Reshaping a minibinder for a Komagataeibacter histidine kinase

The target is a histidine kinase from Komagataeibacter, or possibly one domain of it.

Target sequence: MTSPARDSADTTDDRLRRHIHDIRGHLSPAMLRADSLASSTDERTREAARDILAALDAATEELSAMRQLLAARRP

Starting binder sequence: FLDEVEEIAEKVKGYPRAQRAMRTAGRAFQDAKQAAVDDVREAGDDLPEEVATLREIIRLIETLMRSVIYYARSIVDYLDELNS

Predicted complex (target, then binder):
């Protein structure tokens, strides 16, 4: 029994989990900084902050949907 | 970035939900970056702390864009293994 064939399938799943975890790790500080801009006295900056947050939320939901699709294929 | 996302999305056309999710996420990150870039240009020198924060957000989004490409490619690899 060789590790490459079995590890390839497990490694791909681990790689997917690692990538989504890394994405969330960078996403959180981006959303935090955008949220701080939502309190700006400048209306244009508040509007940009809302657009950034909405886009990051939408992207996060789509990344979760892709992961959930793959997870649904496993018991 | 968006061209690369589209190339990867074409490789998963047998999975329309995943394909749509990949395209939507890519567009969303690009839109977020563009909103930040546009506001940096509009604020100029008037809002130095806000501009510094926006520039940090841009760097974080660029890192996210790279991670999304790795994630999308890993999904293609996973699906290719299931279909082979």
């Amino acid at each position: 029994m060789t590790s490459p064939a079995r590890d390839s399938a497990d490694t791909t799943d681990d790689r997917l989990r690692r990538h989504i975890h890394d994405i969330r790790g960078h996403l959180s500080p981006a959303m935090l900084r955008a949220d701080s801009l939502a309190s700006s006295t400048d209306e244009r900056t508040r509007e940009a902050a809302r657009d950034i947050l909405a886009a990051l939320d939408a992207a996060t939901e789509e990344l979760s949907a892709m992961r959930q699709l793959l997870a649904a294929r496993r018991p | 970035f968006l061209d690369e996302v589209e190339e990867i999305a074409e490789k998963v056309k047998g999975y329309p939900r995943a394909q749509r999710a990949m395209r939507t996420a890519g567009r969303a990150f690009q839109d977020a970056k563009q909103a930040a870039v546009d506001d940096v240009r509009e604020a100029g020198d008037d809002l130095p702390e806000e501009v510094a924060t926006l520039r940090e957000i841009i760097r974080l989004i660029e890192t996210l864009m790279r991670s999304v490409i790795y994630y999308a490619r890993s999904i293609v690899d996973y699906l290719d293994e299931l279909n082979s």

Every structure and outcome here comes from a computational prediction of the complex, and none has been measured.

The first step is D39R, in the binder's second helix. The aspartate lies against target R44, T45 and A48, hydrogen bonds to T45, and sits near the negative charge of target D42. How does the variant stack up against the start on predicted binding? Ahead of it, so D39R becomes the incumbent, the design on which the next step builds. The arginine keeps those contacts and forms a salt bridge with D42. Turning repulsion into attraction probably outweighs the cost of a positive charge near R44.

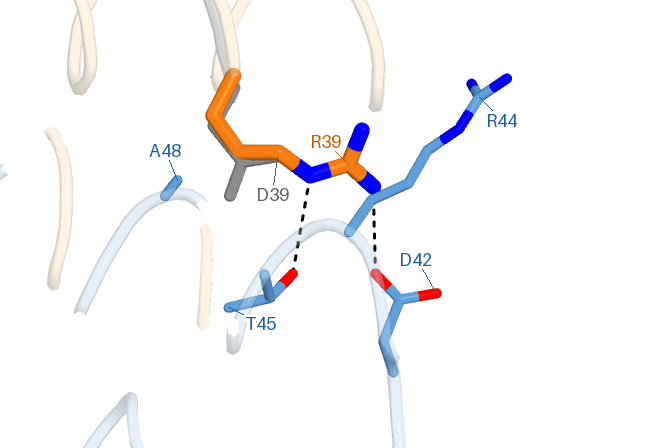
D39R beside target D42, R44, T45 and A48, with the old side chain in gray, the new one in orange and target residues in blue. Dashes in these pictures mark polar contacts in a single prediction; a bond that most other predictions lack is treated as absent in the text.

T63Y/Y71V alters the third helix. Binder T63 touches target H26, while Y71 nestles among target L16, H19, I20, I23, L63 and M66 and hydrogen bonds to the backbone of L63. Should we expect a boost in binding? No, expect a decline, so the incumbent stays. The tyrosine at 63 still meets H26, but the valine reaches only H19. Emptying a largely hydrophobic pocket is a plausible cause, though the replacements are not tested separately.

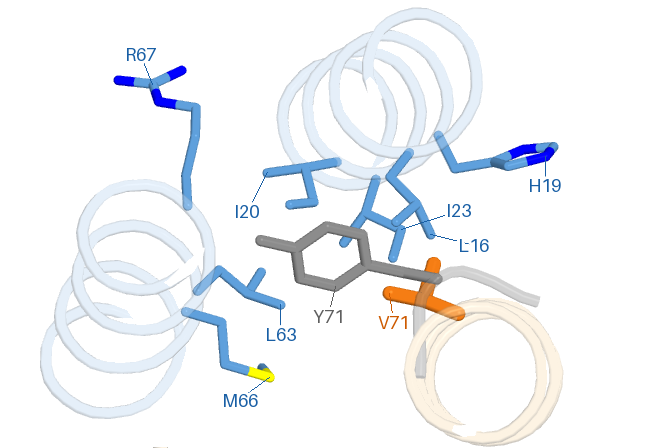
Y71V among target L16, H19, I20, I23, L63 and M66.

Next comes F29I/Y70A. Binder F29, in the second helix, rests on target L56, A59 and L63, and Y70, in the third, on target H19. Gain, loss or no change? A predicted gain, and both replacements are carried forward. The isoleucine touches only A59, and the alanine hardly reaches H19. These reduced contacts do not explain the improvement, although less bulk might let the helices settle more comfortably.

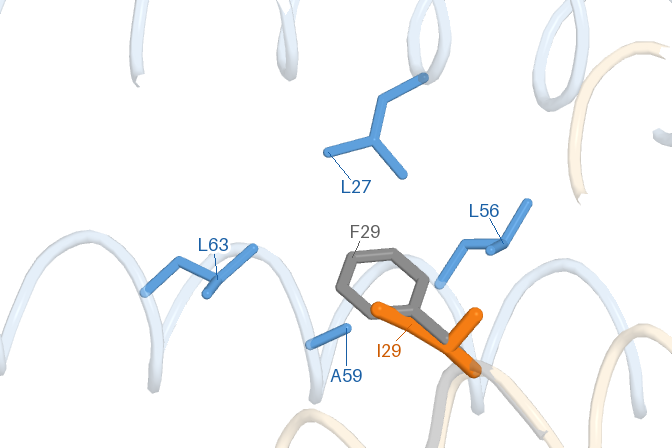
F29I with target L27, L56, A59 and L63.

Y71F removes the hydroxyl from the binder's pocket tyrosine, which in the incumbent hydrogen bonds to the backbone of target L63 and R67. Would this variant bind less well? No, it is predicted to bind about as well, and the incumbent stands. Phenylalanine loses the hydrogen bonds but still meets target L16, H19, I20, I23, L63 and M66, which suggests that filling the pocket matters more than the hydroxyl does.

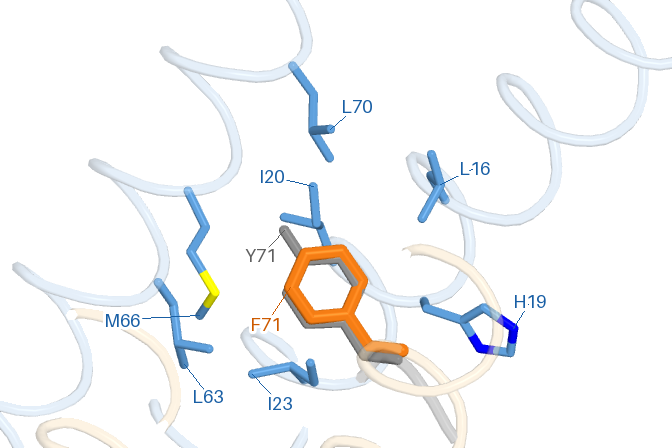
Y71F surrounded by target L16, H19, I20, I23, L63 and M66.

A70Y restores tyrosine where the binder's alanine just grazes target H19. How does it compare with the incumbent on modelled binding? Roughly level, so alanine remains. The tyrosine also only grazes H19. Since undoing Y70A makes little difference, the earlier gain from the pair probably belongs to F29I.

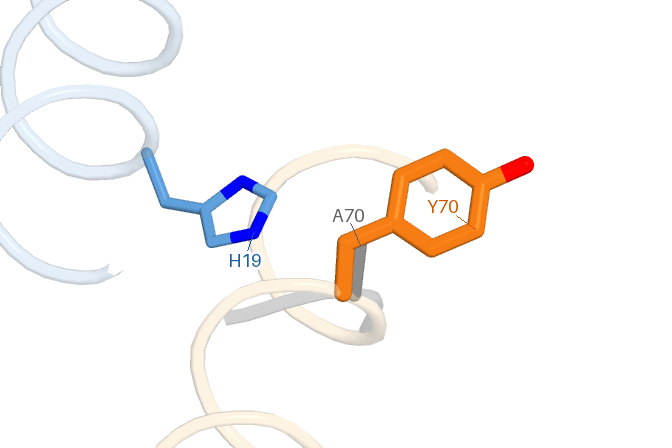
A70Y next to target H19.

R17M takes the charge off a second-helix residue that leans on target L69. Is stronger binding to be expected? No, expect no change, and arginine stays. Methionine might seem a natural partner for leucine, but it makes only glancing contact with L69, so this position seems to contribute little.

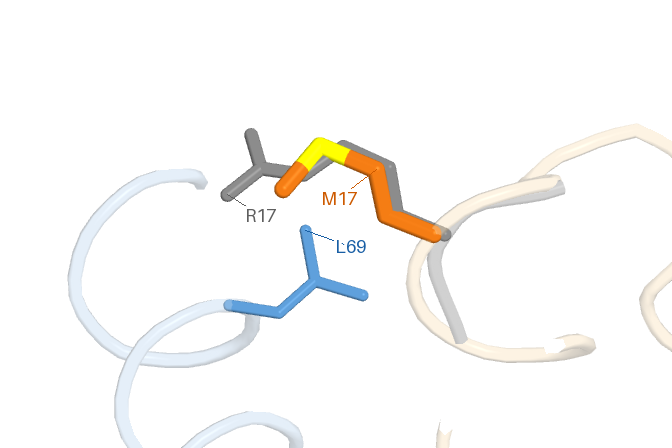
R17M next to target L69.

Toward the end of the third helix, Y78L replaces a ring that lies on target T12 and L16. Does predicted binding rise, fall or hold? It holds, and the incumbent is unchanged. Leucine keeps T12 and lets go of L16, so an aromatic ring appears dispensable here.

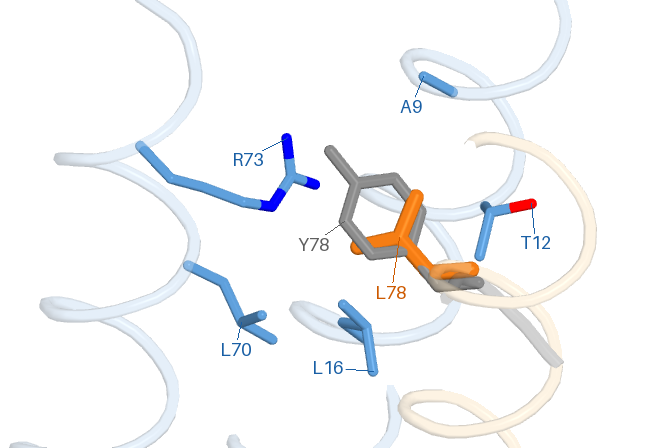
Y78L with target A9, T12, L16, L70 and R73.

A32Y/E50Y introduces two large rings. In the second helix, binder A32 sits against target I52 and L56. In the third, E50 touches target L37 and T45 and hydrogen bonds to S40. Would the variant bind less well than the incumbent? Yes, far less well by prediction, and it is dropped. The binder can no longer be placed reliably on the target, so no new contacts can be read. Crowding at 32 or loss of the hydrogen bond at 50 could be responsible, and the pair cannot tell us which.

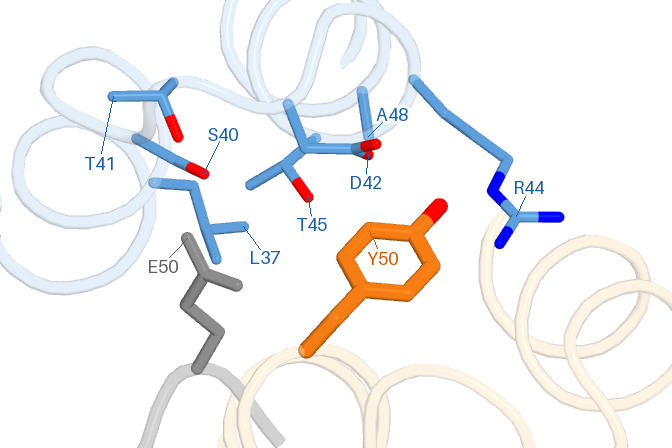
E50Y with target L37, S40, D42 and T45.

L82Y changes a residue near the binder's C terminus that has no consistent contact with the target. Where does it stand against the incumbent? About level in predicted binding, so leucine is retained. The tyrosine merely brushes target R73, presumably too lightly to matter.

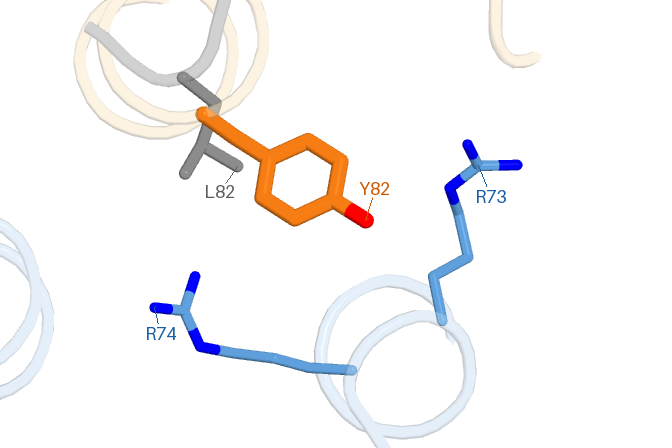
L82Y near target R73 and R74.

L54I moves the branch point of a third-helix side chain that meets target L37. Should we look for a boost? No, the prediction is for no change, and the replacement is set aside. Isoleucine meets L37 too, and either hydrophobic shape appears to serve.

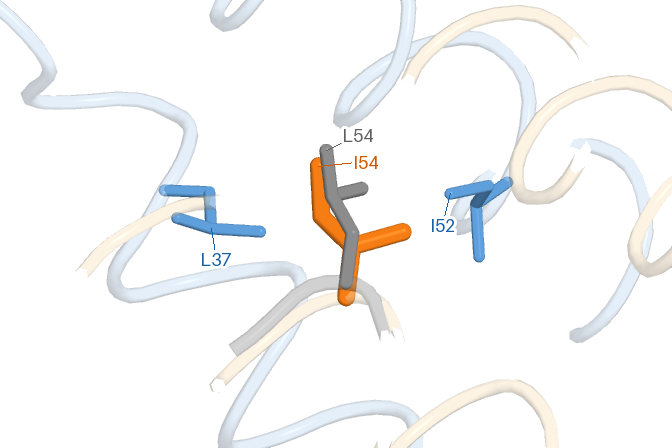
L54I with target L37 and I52.

Y78F returns to the binder tyrosine lying on target T12 and L16, this time keeping the ring. A gain, a loss or neither? Neither, as computed, so tyrosine stays. Phenylalanine holds those contacts and adds target L70. Taken with the leucine result, this suggests a tolerant site where extra contact earns little.

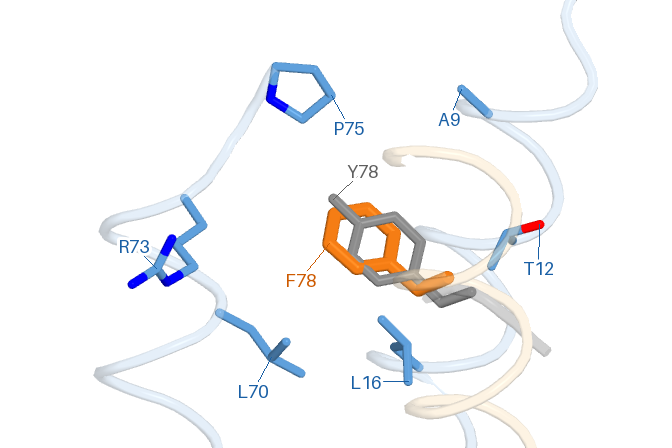
Y78F with target T12, L16, L70 and R73.

M22L replaces a flexible second-helix side chain that rests against target M66. Would binding suffer? No, it is predicted to be about the same, and the incumbent keeps its methionine. Leucine also rests on M66, so the exchange probably preserves the nonpolar contact this spot offers.

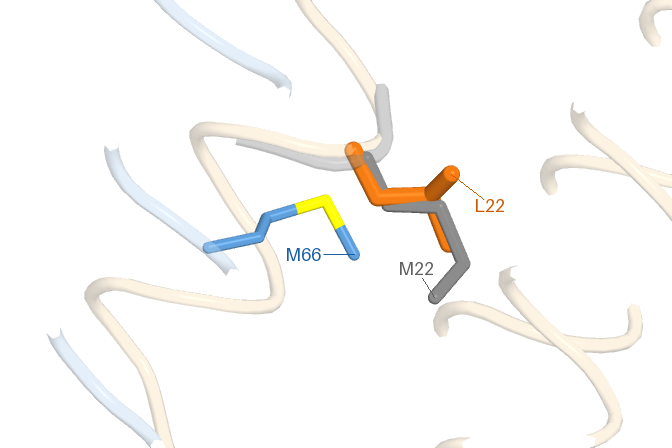
M22L beside target M66.

A32E puts a longer, charged side chain where the binder's alanine fits against target I52 and L56. How does it measure up to the incumbent on predicted binding? Far behind, and it is discarded. The glutamate touches target I52, A55 and L56, while nearby binder A28 loses contact with target A55 and A59. A carboxylate is costly to bury against nonpolar residues, and its bulk may also pry the helices apart. A need for a small residue here would fit the A32Y/E50Y result as well.

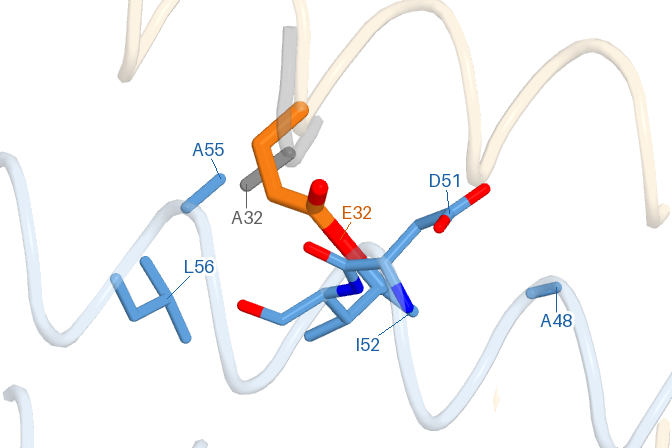
A32E with target A48, D51, I52, A55 and L56.

T63S trims a methyl group from the binder threonine that touches target H26. Should we expect that to boost binding? Yes, a boost is predicted, and this variant becomes the incumbent. Serine still touches H26, and binder S67, a turn along the third helix, now meets target D22 and I23. The smaller residue may let this stretch sit closer, though the I23 contact also appears in variants that bring no gain.

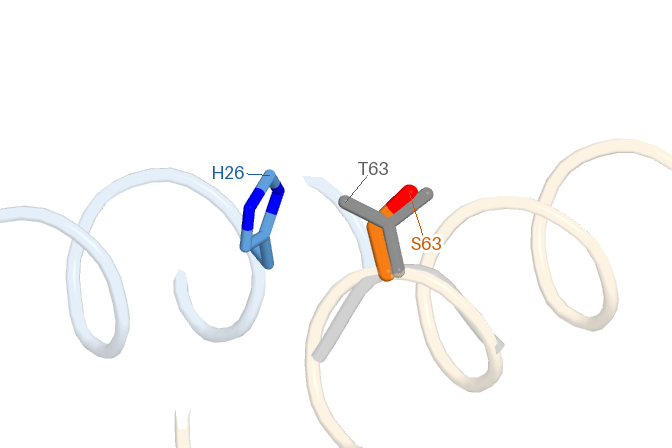
T63S beside target H26.

Early in the second helix, A18L enlarges a residue that scarcely reaches target M66 and L69. Gain, loss or no change? A computed gain, and the leucine joins the incumbent. It settles against M66, probably filling nonpolar space that alanine leaves open. Unlike binder position 32, this site appears to have room to spare.

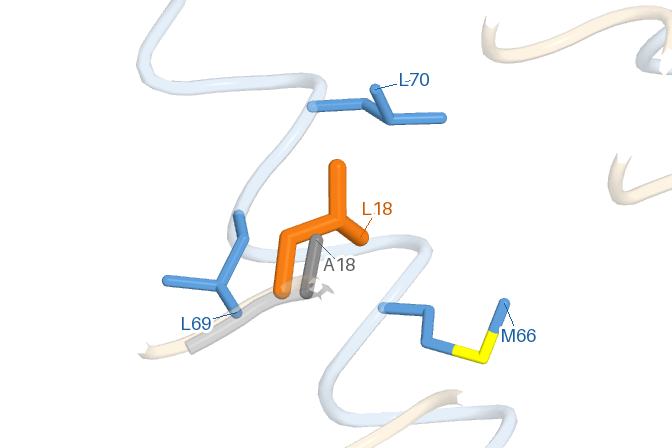
A18L with target M66, L69 and L70.

Y71F comes up again, now in an incumbent whose tyrosine contacts target L16, H19, I20, I23 and M66 without the backbone hydrogen bonds. Would phenylalanine bind less well in this setting? No, about as well in the prediction, and tyrosine remains. The new ring keeps those neighbours and adds target L63 and L70. Either ring seems to fill the pocket adequately.

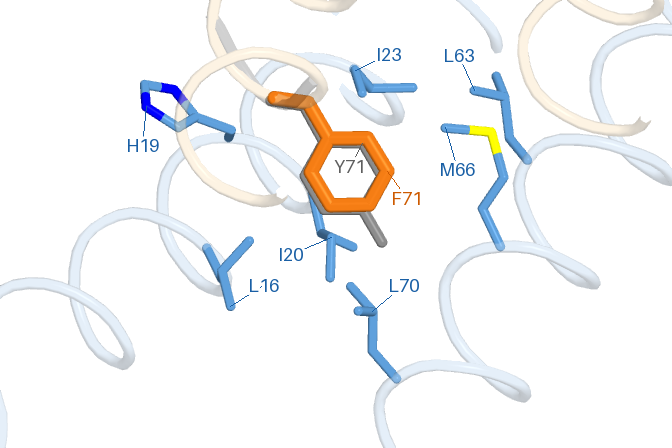
Y71F among target L16, H19, I20, I23, L63, M66 and L70.

Y71L/Y78F changes that same pocket residue together with binder Y78, which now lies on target T12, L16 and L70. How does the pair stack up against the incumbent? Roughly level on predicted binding, so neither is adopted. Leucine retains target L16, H19, I20 and I23 but loses M66, while phenylalanine adds target R74. Unless one replacement masks the other, position 71 can do without a ring. Leucine's extra reach over valine may be enough.

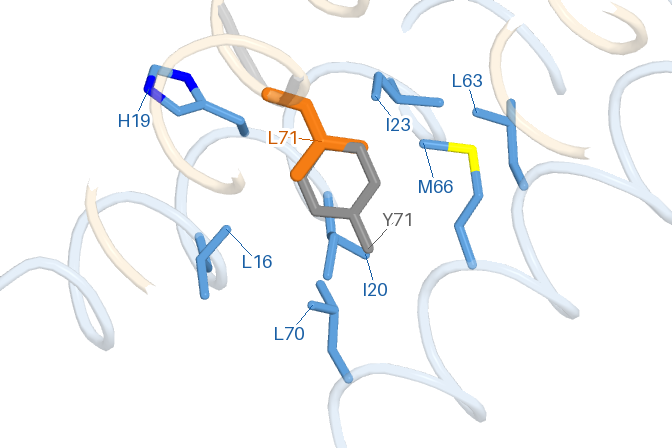
Y71L among target L16, H19, I20, I23 and M66.

A28L enlarges a second-helix alanine that faces target A58 and A59. Is a boost in binding likely? No, expect no change, and alanine is kept. Leucine touches the same residues, so its added bulk apparently finds nothing further to grip.

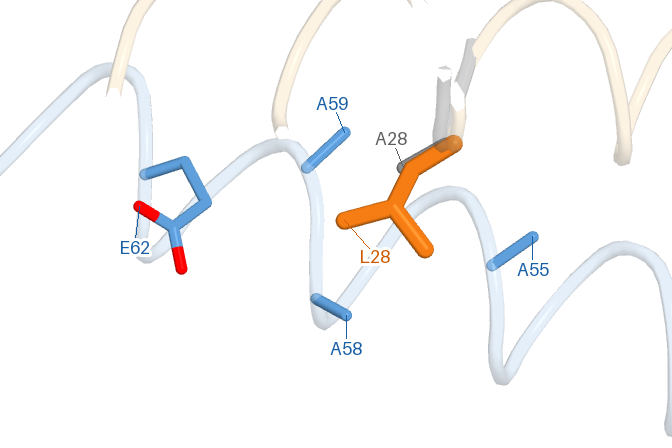
A28L with target A55, A58, A59 and E62.

S67D adds a negative charge to the third helix, where serine touches target D22 and I23. Does predicted binding gain, lose or stay put? It stays put, and so does the incumbent. Aspartate keeps those contacts and hydrogen bonds to target H26, but it also brings its charge close to that of D22. The attraction and repulsion may roughly cancel.

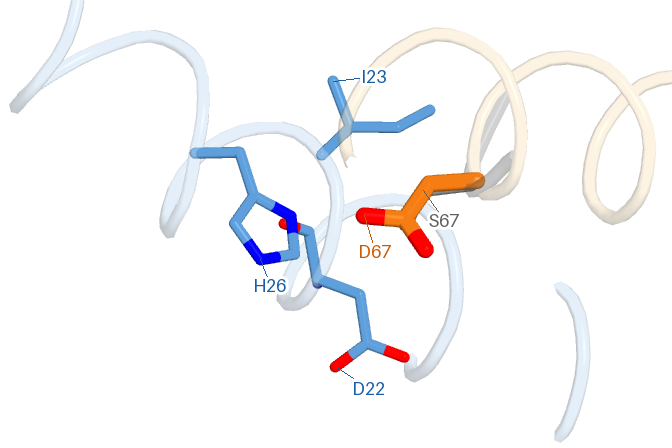
S67D with target D22, I23 and H26.

The best design of the series carries A18L/F29I/D39R/T63S/Y70A. It is predicted to bind far better than the start, and its interface is modelled with confidence.

Final binder sequence: FLDEVEEIAEKVKGYPRLQRAMRTAGRAIQDAKQAAVDRVREAGDDLPEEVATLREIIRLIESLMRSVIAYARSIVDYLDELNS

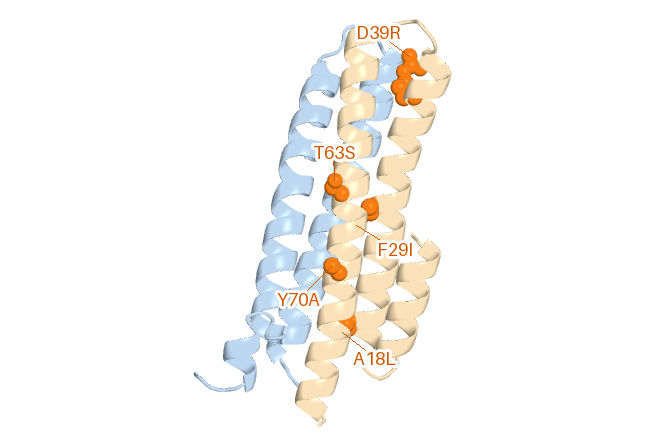
The whole final complex, with the target in pale blue, the binder in pale orange and side chains that differ from the start as orange spheres.

What, then, does this target want from a binder? The predictions favor two helices laid along its mostly nonpolar helical surface, with each side chain sized to its site. Binder position 71 suits a large hydrophobic residue that reaches target L16, I20 and I23: tyrosine, phenylalanine or apparently leucine. Position 18 does better with leucine than alanine against target M66. Elsewhere less bulk is favored, with isoleucine at 29 opposite target A59, serine at 63 beside target H26, and alanine at 32 against target L56. At 39, the preference is for arginine, which can pair with D42 in the target's loop.

Binder positions 17, 22, 28, 54, 67, 70, 78 and 82 tolerate the alternatives tried, with no predicted benefit. The things to avoid are a negative charge at 39 and, above all, glutamate at 32. The paired replacements also counsel against tyrosines at 32 and 50 together, and against shrinking 71 to valine while enlarging 63 to tyrosine.